Biochemist: The target is a universal stress protein from an unclassified Gilvimarinus, or possibly one domain of it: MAGHQKILVALSLGKDDHGALLLKKALELVPAQNIHIVHIEEHPVTGLGDMTGRNHAANEAHIRQQIFPDLSALASHNQIPLDNLHIAFGDPAIEIHATVQKLGCDLLIIGHHNESRFTSLFHTTARDIVNEAATDTLVIRLP

The starting binder is a nanobody, numbered sequentially rather than by an antibody scheme: QVQLQESGGGLVQPGGSLRLSCAASGTGGKLPYAGWYRQAPGKERELVASITGDGSTKYAESVEGRFTISRDNVKNTLYLQMNSLKPEDTAMYYCRDFVLDSWGQGTQVTVSS

Backbone model:
Amino acid sequence: MAGHQKILVALSLGKDDHGALLLKKALELVPAQNIHIVHIEEHPVTGLGDMTGRNHAANEAHIRQQIFPDLSALASHNQIPLDNLHIAFGDPAIEIHATVQKLGCDLLIIGHHNESRFTSLFHTTARDIVNEAATDTLVIRLP
Amino acid sequence: QVQLQESGGGLVQPGGSLRLSCAASGTGGKLPYAGWYRQAPGKERELVASITGDGSTKYAESVEGRFTISRDNVKNTLYLQMNSLKPEDTAMYYCRDFVLDSWGQGTQVTVSS
Repeated sequence: MAGHQKILVALSLGKDDHGALLLKKALELVPAQNIHIVHIEEHPVTGLGDMTGRNHAANEAHIRQQIFPDLSALASHNQIPLDNLHIAFGDPAIEIHATVQKLGCDLLIIGHHNESRFTSLFHTTARDIVNEAATDTLVIRLP
Repeated sequence: QVQLQESGGGLVQPGGSLRLSCAASGTGGKLPYAGWYRQAPGKERELVASITGDGSTKYAESVEGRFTISRDNVKNTLYLQMNSLKPEDTAMYYCRDFVLDSWGQGTQVTVSS
């Protein structure tokens, strides 16, 4: 392949401009139409978990409605199509891997903070993401 | 959850017009970010037109100037006005809510003499 053709950028919105930095890096590699974004929203699992699906579905819809305007604005600023925007709920490593497989991405871009953990709120997630991703992975050091 | 129901498809002659509708019902069915896709036999599903929360629209190059997406926020209904139809527009057309990642069942459009 003459370089990567479809890039997945995995990010969490709303904390800072780290999403914009990751997208800037992706845009150095491929055109905006070849860039996909996934926002991962973690779901805590407690005991037997929340087995009613009904409360999960309502919460997800509400969270999607809260998040999507900001995700859309970030994408529009970088000329990334609406079709390339994704929101997933659950364990970041599992959901990122599933998204990579579903879309057929050949490069995954994730961020890493200079902290004692791999991400500001993801306390072992970068290693898990790399281990479960079945594609090339670029880890961008974030300020 | 939202339910999306497309309607308005049918058989039409080349050069003709159709108007597709997608009615949203259920929790959260406002369609603030929505689009129309189509899938012809043997081809991948493709985005044809999209509309954002502020009303901005985008179109696939193959349909720009001929198709118009619009939204009725009172009725929670998305529309696709299709003018100057060509045989290559023949496809199953799907409505999608981008926020909820929900799809309709599709409506068939067939352009044939």

Where do they meet?

Structural biologist: On the target's helical residues Ala61, Arg64, Gln65, Phe68, Pro69 and Ser72, and around loop residues Gln79, Leu82 and Asp83. The nanobody covers the helical part mainly with CDR3 and with Tyr33 of CDR1, while its Arg96 and framework Tyr37 bond to Asp83. All the structures and effects we discuss come from a computational model and, though plausible, are unverified by measurement.

Biochemist: Each mutant is compared with the best design so far, the reference. The nanobody's Phe98, in CDR3, rests against the target's Phe68 and Leu82. What does Phe98→Tyr do?

Structural biologist: Predicted binding is essentially unchanged, so Phe98 stays. Tyrosine keeps those contacts and reaches Asp83, and the nanobody's Gly28 gains a backbone hydrogen bond to the target's Gln65, without net benefit.

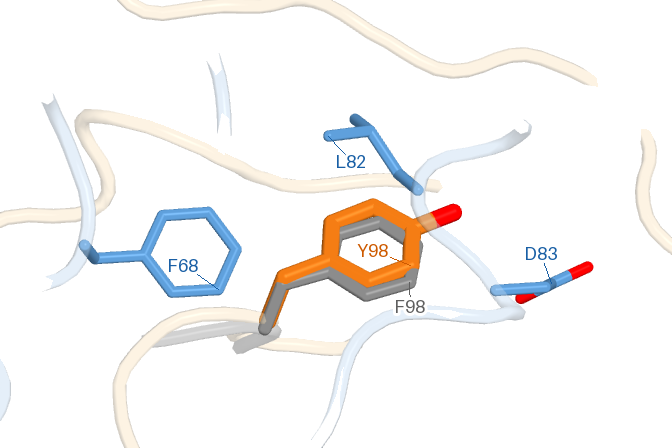
Phe98→Tyr beside Phe68, Leu82 and Asp83, with the old side chain gray, the new one orange and target residues blue. These views use one predicted model apiece and draw its polar contacts as dashes; the description keeps to bonds found in a majority of the models.

Biochemist: Its neighbor Val99 lies against the target's Arg64, Gln65 and Phe68. What about Val99→Ala?

Structural biologist: That is a predicted gain, and becomes the reference. Alanine touches only Phe68, but the nanobody's Tyr33 now reaches Pro69 and its Leu100 reaches Gln65. A smaller side chain may let the surrounding residues settle closer to the helix.

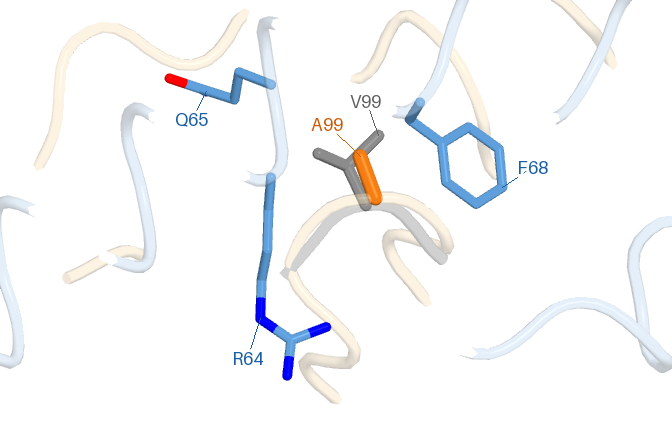
Val99→Ala with the target's Arg64, Gln65 and Phe68.

Biochemist: Pro32, in CDR1, has no steady contact with the target. And Pro32→Leu?

Structural biologist: It is predicted to improve binding and is carried forward. Leucine makes no steady contact either, but the Gly28 backbone hydrogen bond to the target's Gln65 appears. The effect looks indirect, perhaps because replacing the constrained proline lets CDR1 adjust.

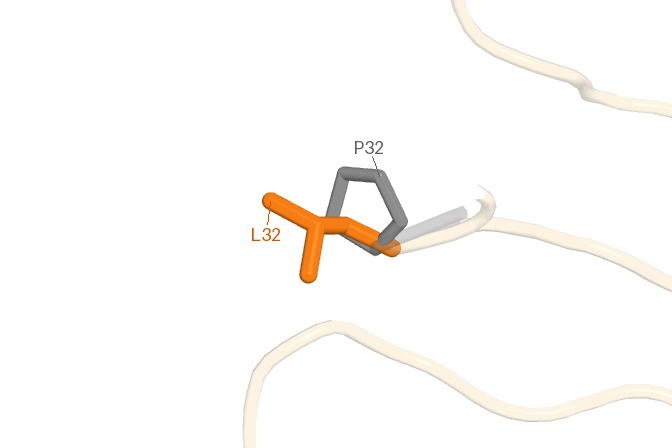
Pro32→Leu, with no target residue near enough to draw.

Biochemist: Lys30, in the same loop, only grazes the target's Gln65. How does Lys30→Gln fare?

Structural biologist: There is no real predicted difference, and Lys30 remains. Glutamine is just as peripheral, so the positive charge seems to matter little.

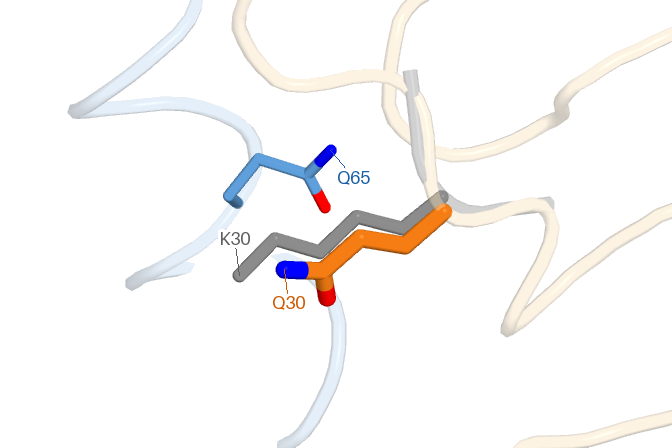
Lys30→Gln near the target's Gln65.

Biochemist: Asp101, in CDR3, makes glancing contact with the target's Arg64. What happens with Asp101→Ser?

Structural biologist: A large predicted loss, so Asp101 stays. The model no longer places the nanobody with confidence. So slight a contact hardly explains that; aspartate might help hold CDR3 in shape.

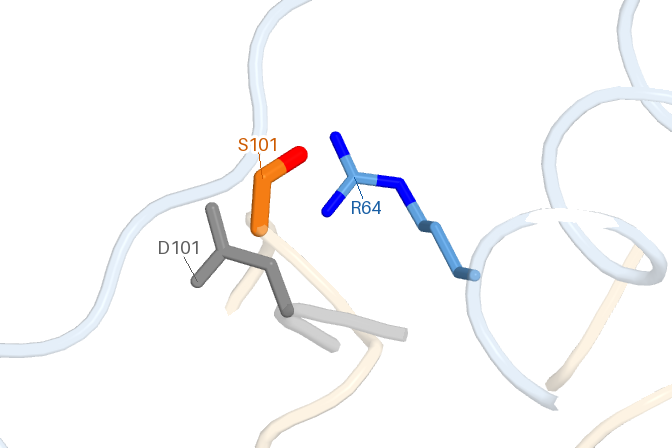
Asp101→Ser laid onto the reference pose, near the target's Arg64.

Biochemist: And Asp101→Asn, at that same position by Arg64?

Structural biologist: Predicted binding holds level, and the reference stands. Asparagine brushes Arg64 as aspartate does. The charge therefore looks dispensable, while the shape or hydrogen-bonding reach these two share, and serine lacks, may matter.

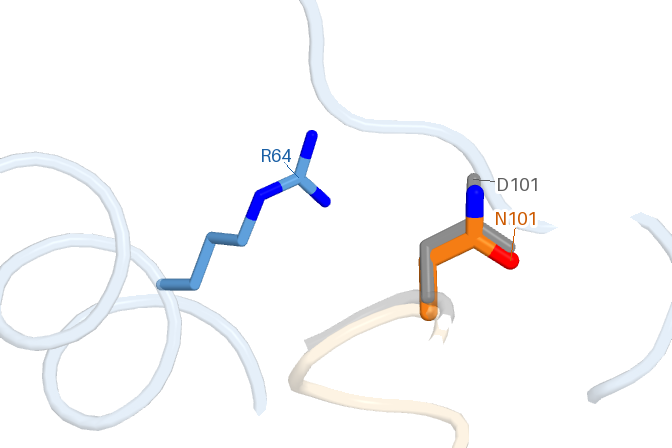
Asp101→Asn near the target's Arg64.

Biochemist: In CDR2, Thr52 sits against the target's Leu82. What comes of Thr52→Asp?

Structural biologist: The result is a predicted gain, and Asp52 joins Leu32 and Ala99 in the reference. Aspartate scarcely meets Leu82, while the nanobody's Phe98 now also contacts Asp83. A small shift in seating could be responsible, but the contacts offer no clear explanation.

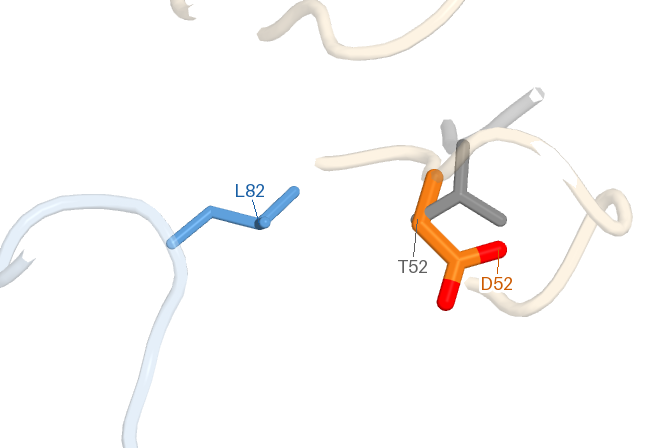
Thr52→Asp beside the target's Leu82.

Biochemist: So Phe98 now touches the target's Phe68, Leu82 and Asp83. What about Phe98→Arg?

Structural biologist: It is predicted to impair binding severely, and is dropped. Arginine touches the same residues and even forms a salt bridge with Asp83. Since tyrosine is tolerated, the position probably needs an aromatic ring against the greasy Phe68 and Leu82, where burying a charge would be costly.

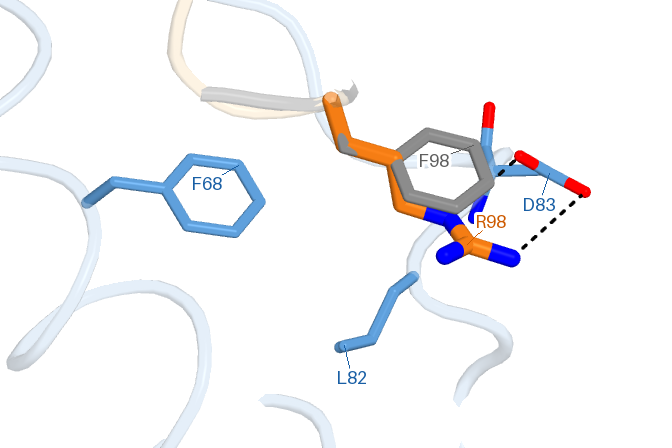
Phe98→Arg among the target's Phe68, Leu82 and Asp83.

Biochemist: Gly28, in CDR1, hydrogen-bonds to the target's Gln65 through its backbone. What does Gly28→Asn do?

Structural biologist: It is neutral in the predictions, so glycine stays. Asparagine preserves the bond and adds contact with the target's Ala61, which apparently contributes little.

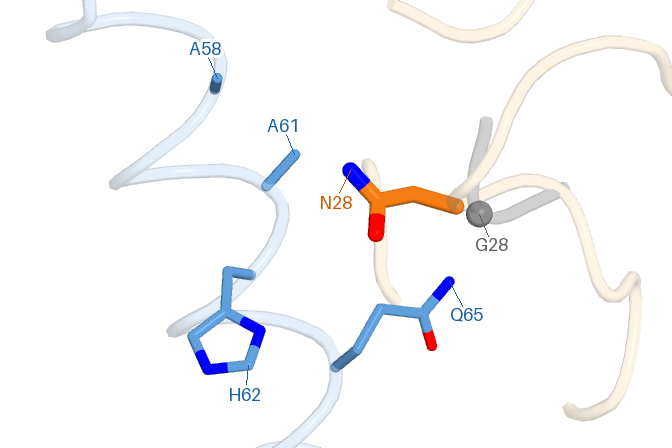
Gly28→Asn with the target's Ala58, Ala61, His62 and Gln65.

Biochemist: Ala99, in CDR3, rests on the target's Phe68. And Ala99→Glu?

Structural biologist: The predicted loss is large, with no reliable binding position, and Ala99 is retained. Even with the target's Arg64 nearby, a long acidic side chain seems unsuitable. Given that alanine also beats valine, space is probably tight.

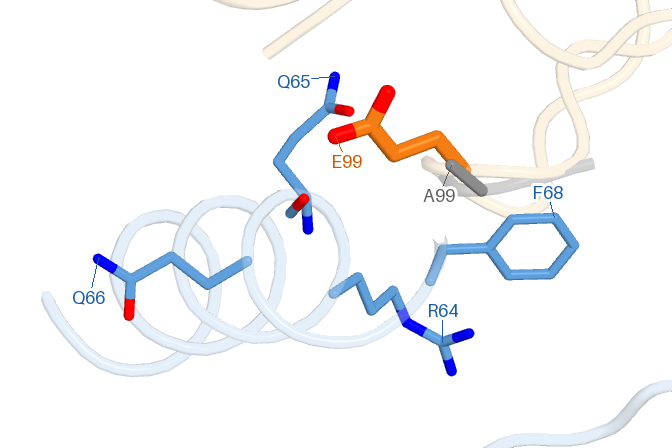
Ala99→Glu laid onto the reference pose, with the target's Arg64, Gln65, Gln66 and Phe68.

Biochemist: Back at Gly28, with its backbone bond to the target's Gln65, what about Gly28→Ala?

Structural biologist: Predicted binding hardly moves, and the reference is kept. The bond survives, suggesting that it doesn't depend on glycine's unusual flexibility.

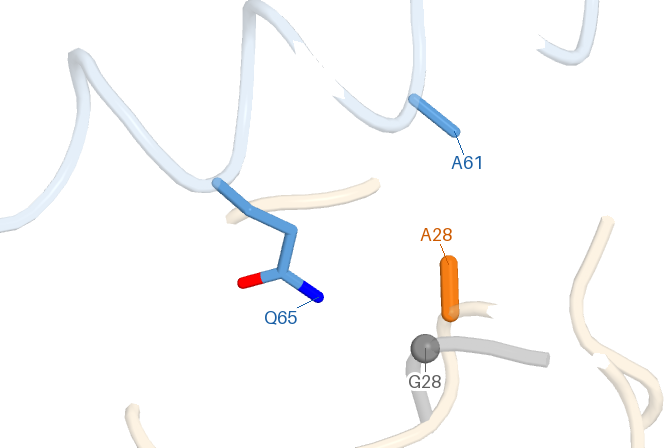
Gly28→Ala near the target's Ala61 and Gln65.

Biochemist: And Gly28→Arg, putting a long, positive side chain by that bond?

Structural biologist: Neither a predicted gain nor a loss, so it isn't adopted. The backbone still bonds to Gln65, and the side chain presumably has room in the solvent.

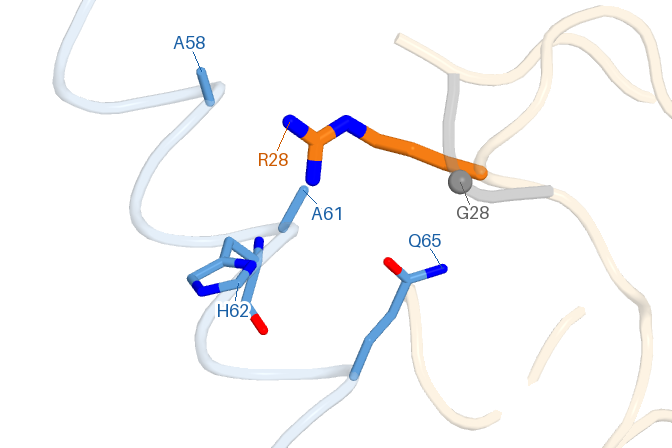
Gly28→Arg with the target's Ala58, Ala61, His62 and Gln65.

Biochemist: Arg96, in CDR3, forms a salt bridge with the target's Asp83. How does Arg96→His fare?

Structural biologist: That change is predicted to impair binding greatly, and Arg96 stays. No dependable arrangement of the complex emerges. Histidine is shorter and mostly uncharged at neutral pH, so it likely cannot sustain the salt bridge.

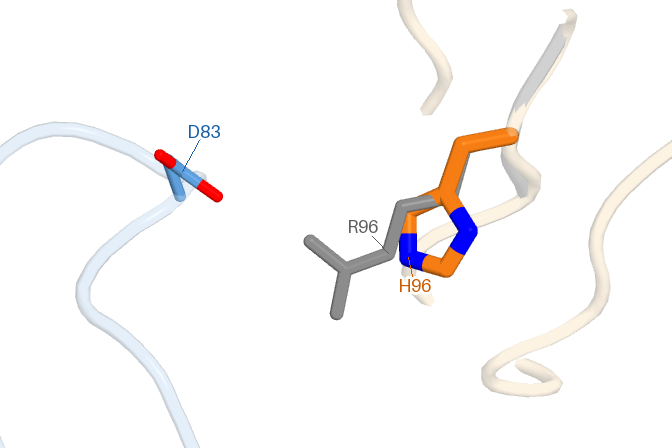
Arg96→His laid onto the reference pose, facing the target's Asp83.

Biochemist: What about Gly28→Asp, a negative charge where the backbone meets the target's Gln65?

Structural biologist: The prediction is much the same as for the reference, which keeps glycine. The hydrogen bond persists, as with asparagine, alanine and arginine. That fits a contact made by the main chain, largely indifferent to the side chain.

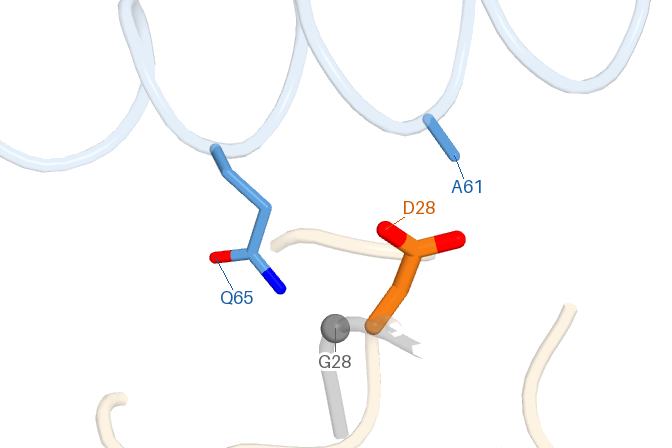
Gly28→Asp near the target's Ala61 and Gln65.

Biochemist: Tyr33, in CDR1, lies across the target's Phe68, Pro69 and Ser72. What happens with Tyr33→Arg?

Structural biologist: It brings a large predicted loss and is set aside. The nanobody's placement becomes uncertain. A flexible, charged side chain is probably a poor substitute for a flat ring on this mostly nonpolar patch.

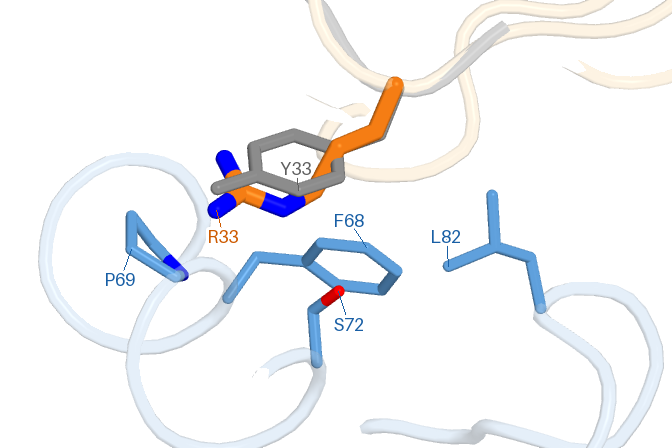
Tyr33→Arg laid onto the reference pose, with the target's Phe68, Pro69, Ser72 and Leu82.

Biochemist: Leu100, in CDR3, contacts the target's Ala61 and Gln65. And Leu100→Glu?

Structural biologist: Binding is predicted to be sharply impaired, so leucine remains. The model finds no convincing way to dock this mutant. Leucine likely supplies nonpolar cover for the helix, whereas glutamate would have to shed water to sit there.

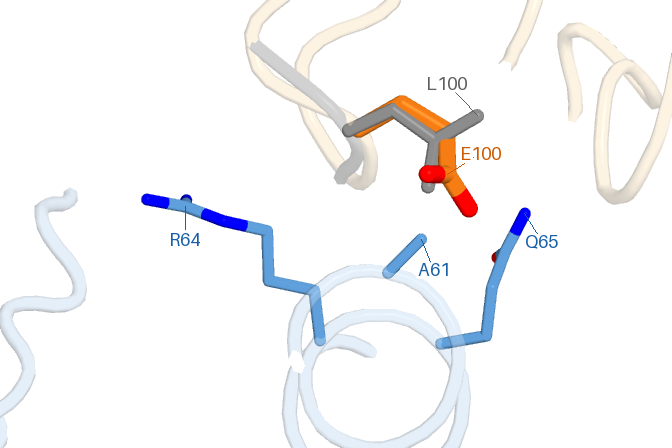
Leu100→Glu laid onto the reference pose, with the target's Ala61, Arg64 and Gln65.

Biochemist: What does Tyr33→Gly do, removing the ring that lies on the target's Phe68, Pro69 and Ser72?

Structural biologist: It is a predicted loss, though milder than with arginine, and Tyr33 stays. Glycine only skims Phe68 and Leu82, while the nanobody's Leu32 comes to rest on Gln65 and Phe68. Leucine may partly compensate, and an empty space seems less disruptive here than a bulky charge.

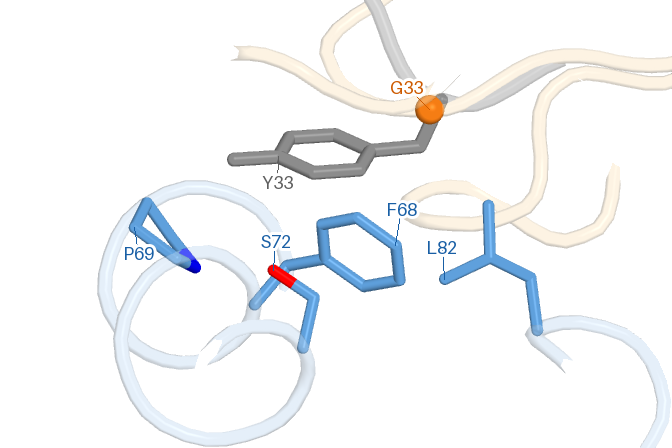
Tyr33→Gly with the target's Phe68, Pro69, Ser72 and Leu82.

Biochemist: Which design comes out best overall?

Structural biologist: The one combining Val99→Ala, Pro32→Leu and Thr52→Asp, a large predicted gain over the start, with a confidently modelled interface: QVQLQESGGGLVQPGGSLRLSCAASGTGGKLLYAGWYRQAPGKERELVASIDGDGSTKYAESVEGRFTISRDNVKNTLYLQMNSLKPEDTAMYYCRDFALDSWGQGTQVTVSS

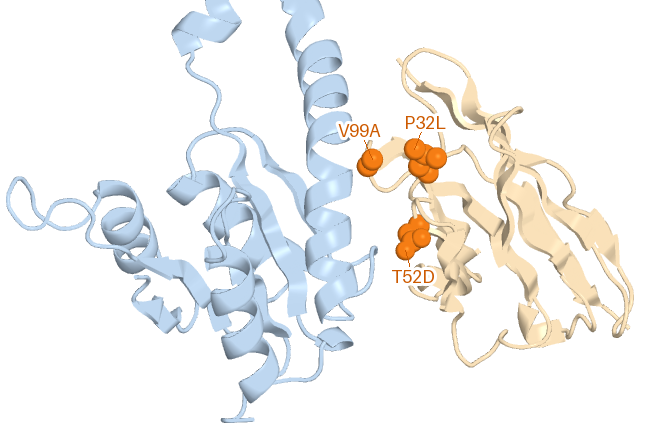
The final complex, with the target pale blue, the nanobody pale orange and the side chains that differ from the start as orange spheres.

Biochemist: So what does this target want from a binder?

Structural biologist: The predictions favor aromatic rings around the target's Phe68: tyrosine at nanobody position 33, extending to Pro69 and Ser72, and phenylalanine or tyrosine at 98, extending to Leu82. They favor a small alanine at 99 and a nonpolar leucine at 100 against the helix. The target's Asp83 is best met by Arg96, with framework Tyr37 hydrogen-bonding to it and Leu47 packing alongside, though neither framework residue is varied here.

Away from that core, the predictions prefer leucine at 32 and aspartate at 52, seemingly for indirect reasons, and aspartate or asparagine at 101. Position 28 accepts every side chain tried, and 30 takes lysine or glutamine. The changes to avoid are arginine at 33 or 98, glutamate at 99 or 100, glycine at 33, histidine at 96 and serine at 101. On the nonpolar core, the predictions favor a close fit over added charge, even when that charge finds a partner.